The target is the putative adenosine monophosphate-protein transferase Fic from Virgibacillus.

Target sequence, possibly a single domain: MKGETRFCQAQYIESNLNDLFRKLNREPVWETRDQAKKQLAFYKSELNMIHPFRGGTGRVSRLIIREAARNHRYNWDFGRIDSALYTKTMIRSVIDVSSLQSLFHQTLTTCH

Starting nanobody, numbered sequentially along the chain: EVQLVESGGGLVQAGGSLRLSCVASGITDDNFNMAWYRQPPGNERDWVATIRFLGTFYADSVKGRFTVSRDNAKNTLYLQMNSLEPEDTATYYCWDQINGIWGQGTLVTVSS

Structure prediction before any mutation:
């Protein structure tokens, strides 16, 4: 009973993650900071929609996003972000990612 | 560069249906996030519907009556509007959430 329910949810979560990671792995080089913040906001908001990352479990998605940024030669300094602002931003990102793009704008740096 | 052109607006009687289109140029990726907003006469722009990589979302006022969809081969976002009411009268805007680009709008007028 619980195992079957947990398996179905895990299967949907895994499929969504696989689709999203496949897209991320096909990403071209992000040539500009503006492109990087747009794409990172897209991926962060989509990860937030996957059930285990929604709400209070955002730590895993932040680690994934930090690694994605580093793969494209950007550092993401999440430690500077106010917790309440982060939560509000992620809730709004369901329908409007512009606040999340601004958050990345303020917290991304290039690795030159 | 992304450009958005809406069409399909017009005059329709209450209870009728209308299908709006938004053609996007400069996007070939089937994973961009798009939304419909509307601005009733003399009012602020209100969110209507969002289509994302992992799902669709609707404002409570249109849920069950409106359907957002996307044809990636044509780079076109649709809004199917059924059971239209006079309160749906507005200029409808297509919005590229990732790039922050608005269309110029298409007017929908619902008469009683």

All structures and binding outcomes here are computed predictions, and none has been tested by experiment.

The first candidate, R52Y+F53Y+L54Y, is expected to reduce affinity sharply relative to the parent sequence, the best design so far. In the parent's CDR2, R52 forms a salt bridge with target E46 and hydrogen-bonds to target S45, S93 and V94, while F53 and L54 lie against neighbouring helical residues. Tyrosine lacks arginine's charge and flexibility, a plausible cause, but the candidate has no reliable pose to inspect.

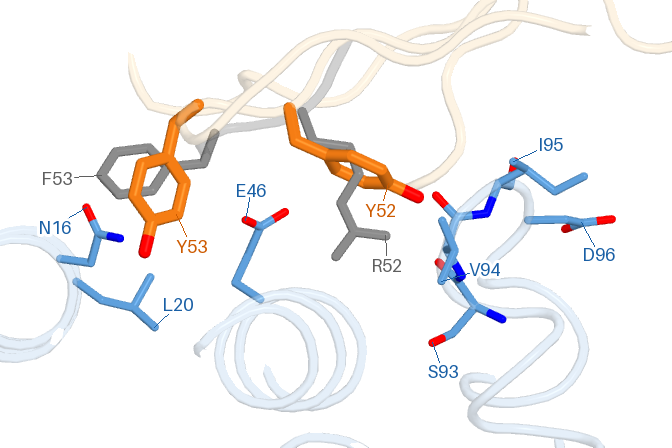
R52Y+F53Y overlaid on the parent's pose near target L20, E46 and V94, with old side chains gray, new ones orange and target residues blue. In every panel, a dashed line is a polar contact in that particular model; the discussion ignores those that don't recur across predictions.

R52Y+F57G is also expected to reduce affinity greatly. Besides losing the arginine, it removes the CDR2 ring that rests on target M49 and V94, and glycine has no side chain to cover them. The modelled placement is uncertain, so either replacement could be responsible.

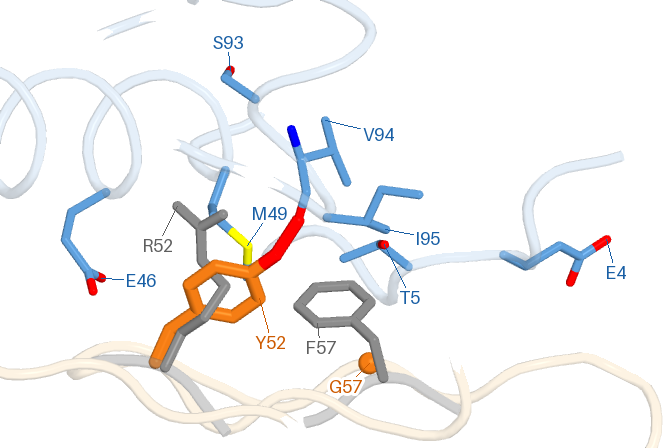
R52Y+F57G near target E46, M49 and V94.

For F53L+N99F, the prediction is reduced affinity. The parent's F53 spreads across target D19, L20, K23, F42 and E46, whereas N99 in CDR3 only grazes target K38. The candidate shrinks one side chain and makes the other large and hydrophobic, but without a dependable pose their effects cannot be separated.

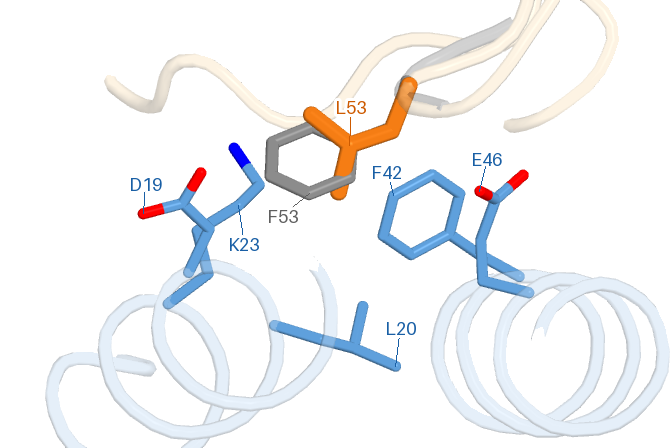
F53L near target L20, K23, F42 and E46.

A large reduction in affinity is expected from D29E+N33Y+R52L. In CDR1, D29 has no stable contact and N33 sits against target F42. Leucine at 52 cannot reproduce arginine's side-chain hydrogen bonds, and tyrosine at 33 might crowd the interface, though no trustworthy pose confirms either idea.

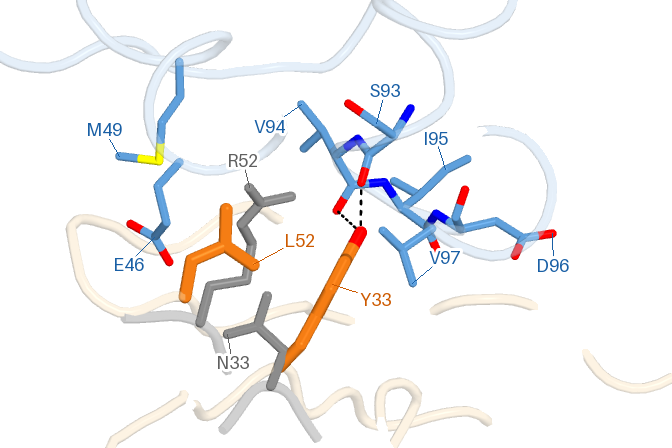
R52L+N33Y near target E46, V94 and V97.

R52L+F53Y+Q97D is predicted to reduce affinity steeply. Along with the CDR2 changes, it replaces the CDR3 glutamine that hydrogen-bonds to the backbone of target I95 and lies against target D96 and V97. An aspartate could be repelled by D96, but the binder again cannot be placed with confidence.

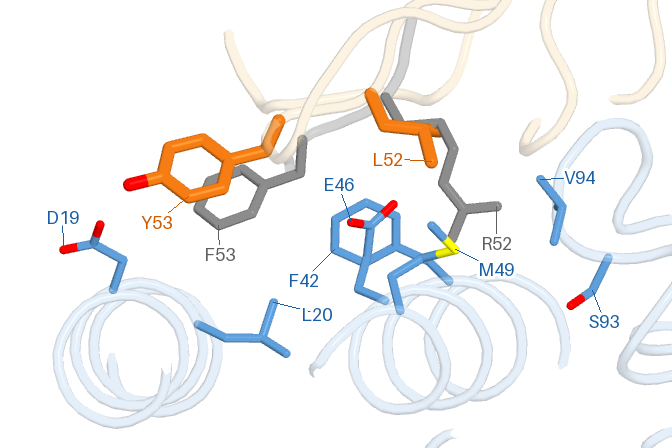
R52L+F53Y overlaid on the parent's pose near target F42, E46 and M49.

With N33D+F57Y, affinity is expected to fall. This puts a charge where the binder met target F42, and a hydroxyl on the ring that covered target M49 and V94. Added polarity may suit these nonpolar surfaces poorly, although the pose is too uncertain to tell.

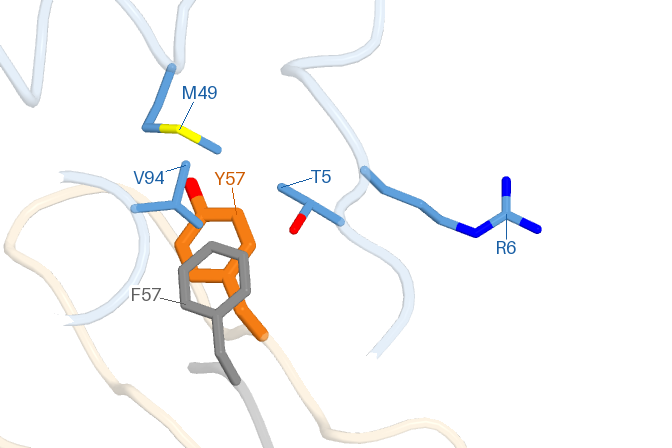
F57Y near target M49 and V94.

F57V+I98L+G100N is expected to enhance affinity, and it becomes the parent sequence. Binder V57 still reaches target M49 and V94, so a ring is unnecessary there. In CDR3, L98 keeps isoleucine's contacts with target K38, F42 and Q101 and adds target V97, while N100, like the glycine, has no lasting contact. Binder D29 gains a salt bridge with target K38, and T50 now packs against target I95 and hydrogen-bonds to its backbone. The binder may be seating better overall, but no single replacement can take the credit.

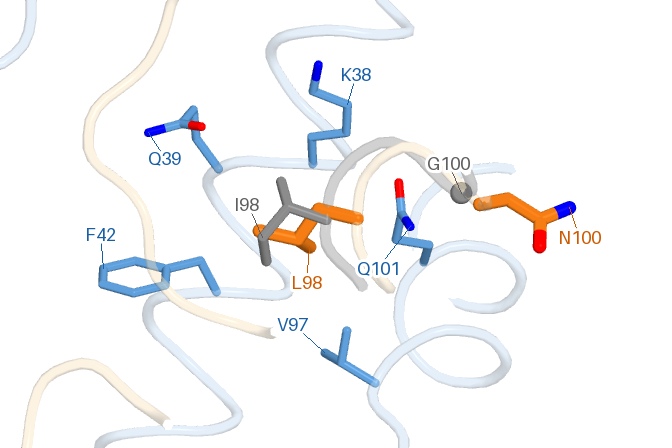
I98L+G100N near target K38, F42, V97 and Q101.

The next candidate, T56D+Y58L+L98E, is predicted to reduce affinity. Binder positions 56 and 58 had no stable contacts, and the new D56 only brushes target R6. E98 gives up leucine's packing against target K38, F42 and V97, leaving a backbone hydrogen bond to K38, and the D29 salt bridge disappears too. Position 98 seems to need a hydrophobic side chain, even with a lysine nearby.

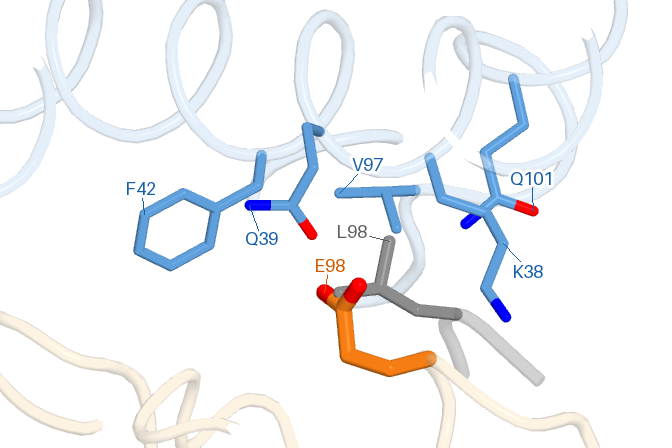
L98E near target K38, F42 and V97.

Reduced affinity is also the forecast for Q97I+L98S. Binder Q97 hydrogen-bonded to the backbone of target I95 and V97, which isoleucine's side chain cannot do, and I97 makes only glancing contact. The small S98 retains target K38 but loses F42, V97 and Q101. Both losses probably loosen CDR3.

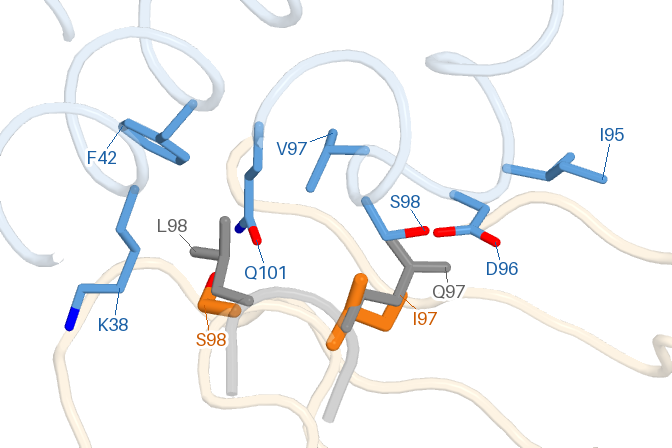
Q97I+L98S near target F42, I95, V97 and Q101.

D29S+F53L is expected to leave affinity about unchanged, and the parent sequence stays. Binder S29 loses the salt bridge to target K38, while L53 keeps target F42 and E46 but lets go of D19, L20 and K23. Those outer contacts appear dispensable here. The earlier loss with F53L may therefore owe more to N99F, though the parent was different.

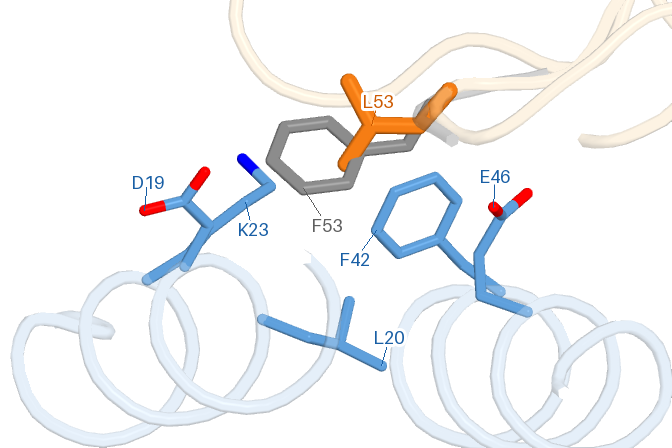
F53L near target D19, L20, K23, F42 and E46.

F32Y+L54F is predicted to enhance affinity and is carried forward. In CDR1, Y32 lies against target K23 and F42, where phenylalanine had no consistent contact. F54 keeps leucine's contacts with target N16, E46 and I50 and extends to L20, plausibly filling a hydrophobic patch more fully. The gain comes despite binder N31 losing its contacts with target K23, Q39 and F42.

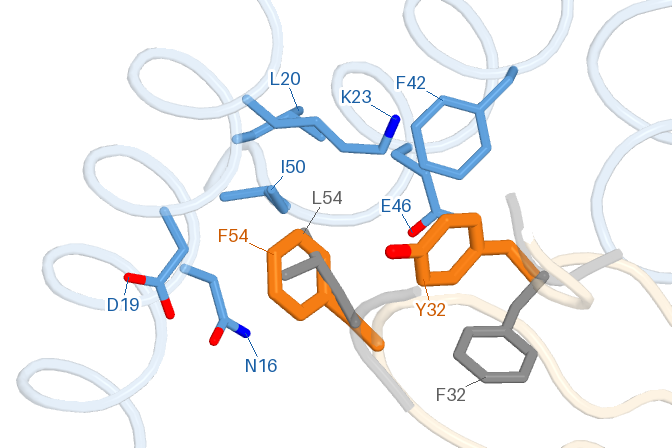
L54F+F32Y near target L20, K23, F42 and I50.

R52Q+F53Y is expected to reduce affinity. Binder Q52 still touches target M49 and hydrogen-bonds to the backbone of S93 and V94, but loses S45 and the E46 salt bridge. Y53 holds target F42 and E46 while dropping L20 and K23. Glutamine seems to do only part of arginine's job, although the tyrosine may share the blame.

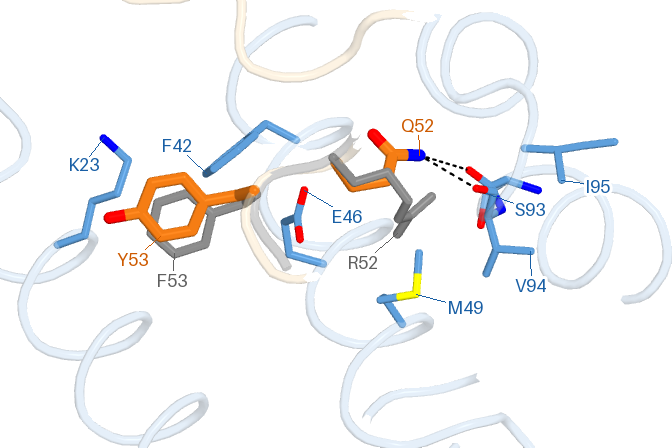
R52Q+F53Y near target F42, E46, S93 and V94.

Enhanced affinity is expected from Y32F+N33V, which becomes the new parent sequence. The restored F32 only skims target F42 and E46. V33 meets target V97 as the asparagine did, now pairing two hydrophobic side chains. Binder N31 gains hydrogen bonds to target K23 and E27, and D29 to Q39, so CDR1 may sit better. R52 loses its E46 salt bridge, however, and the contacts only partly explain the gain.

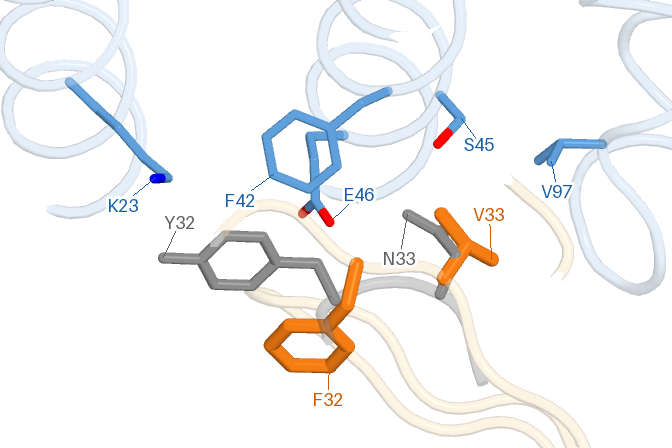
N33V+Y32F near target K23, F42 and V97.

D30R+L98F is predicted to reduce affinity. In CDR1, D30 formed a salt bridge with target K23, whereas the like-charged R30 hardly contacts it, and binder D29 loses its bond to target Q39. F98 reaches more of the target than leucine, adding K38, Q39 and Q101 to F42, and R52 regains its salt bridge. The charge reversal is thus the likelier cause, though it is not tested alone.

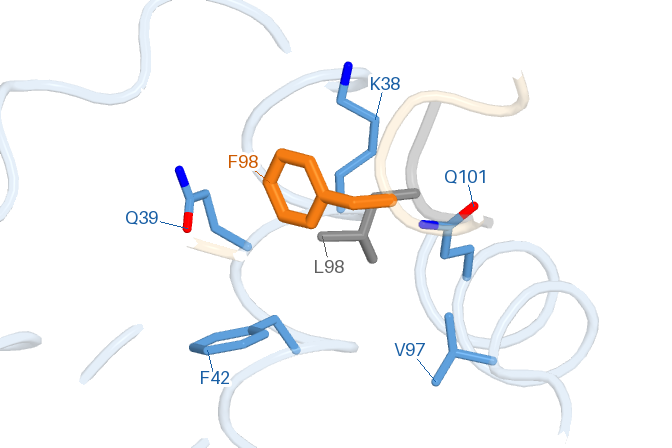
L98F near target K38, Q39 and F42.

For D30Q+T50W+R52M, a severe reduction in affinity is expected. The replacements remove the charge facing target K23, put a bulky ring where a small CDR2 threonine fitted against target I95, and strip position 52 of its hydrogen-bonding group. No credible pose emerges to show which matters most.

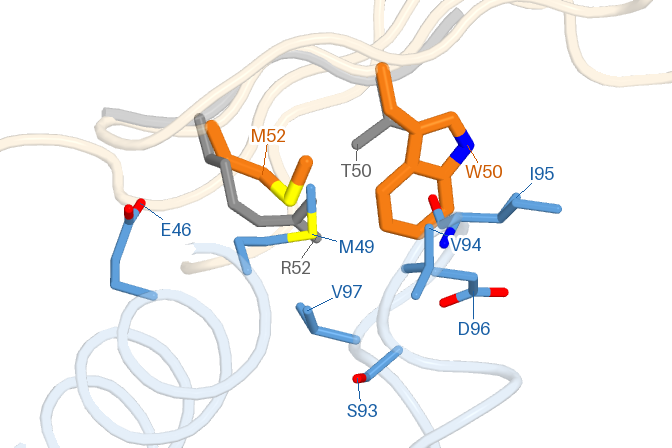
R52M+T50W overlaid on the parent's pose near target M49, V94 and I95.

R52S+F54L is expected to reduce affinity substantially. Binder S52 hydrogen-bonds to target E46 but loses S45, M49, S93 and V94, probably because it is too short. L54 no longer reaches target L20, and binder T50 loses its hold on target I95. Since earlier parents tolerated leucine at 54, the serine is the stronger suspect.

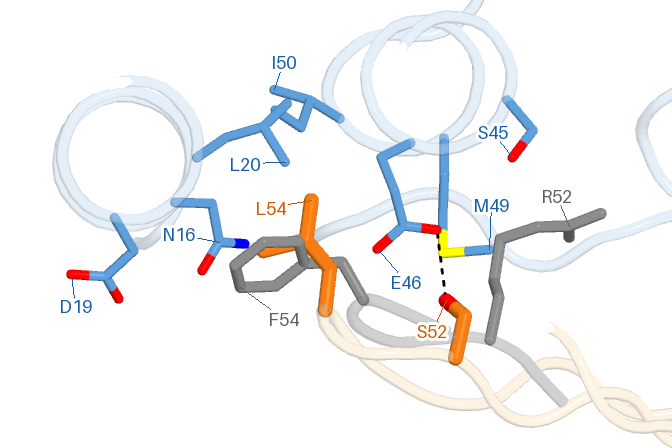
F54L+R52S near target L20, S45, E46 and M49.

The best design overall carries N33V+L54F+F57V+I98L+G100N. Its interface is modelled with confidence, and it is expected to enhance affinity greatly over the starting nanobody.

Final sequence: EVQLVESGGGLVQAGGSLRLSCVASGITDDNFVMAWYRQPPGNERDWVATIRFFGTVYADSVKGRFTVSRDNAKNTLYLQMNSLEPEDTATYYCWDQLNNIWGQGTLVTVSS

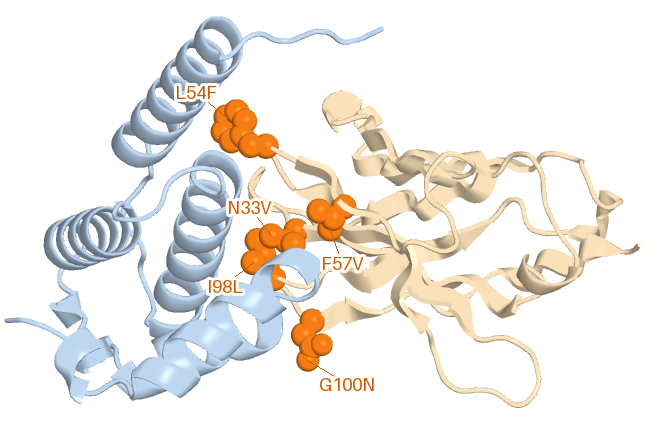
The final complex, with the target pale blue, the binder pale orange and side chains that differ from the start as orange spheres.

Against this target, the predictions favor keeping arginine at binder position 52, where it lies along target E46 and M49 and hydrogen-bonds to S45 and the backbone of S93 and V94. Every candidate that replaces it fares worse, although none changes it alone. Its reach and hydrogen bonds seem to matter more than its salt bridge, which the best design lacks.

Around that arginine, the predictions favor hydrophobic binder side chains: phenylalanine at 54 for target L20 and I50, phenylalanine or perhaps leucine at 53 and leucine at 98 for target F42, and compact valines at 33 and 57 for target V97 and V94. They also favor retaining polar partners, with binder T50 and Q97 bonding to the backbone around target I95, and D30 and N31 facing target K23. Binder W47 and W95, never varied, rest on target I95 and D96.

The choices to avoid, each inferred from combined replacements, are a positive charge at binder position 30, a bulky ring at 50, loss of the amide at 97, and an acidic or small polar side chain at 98.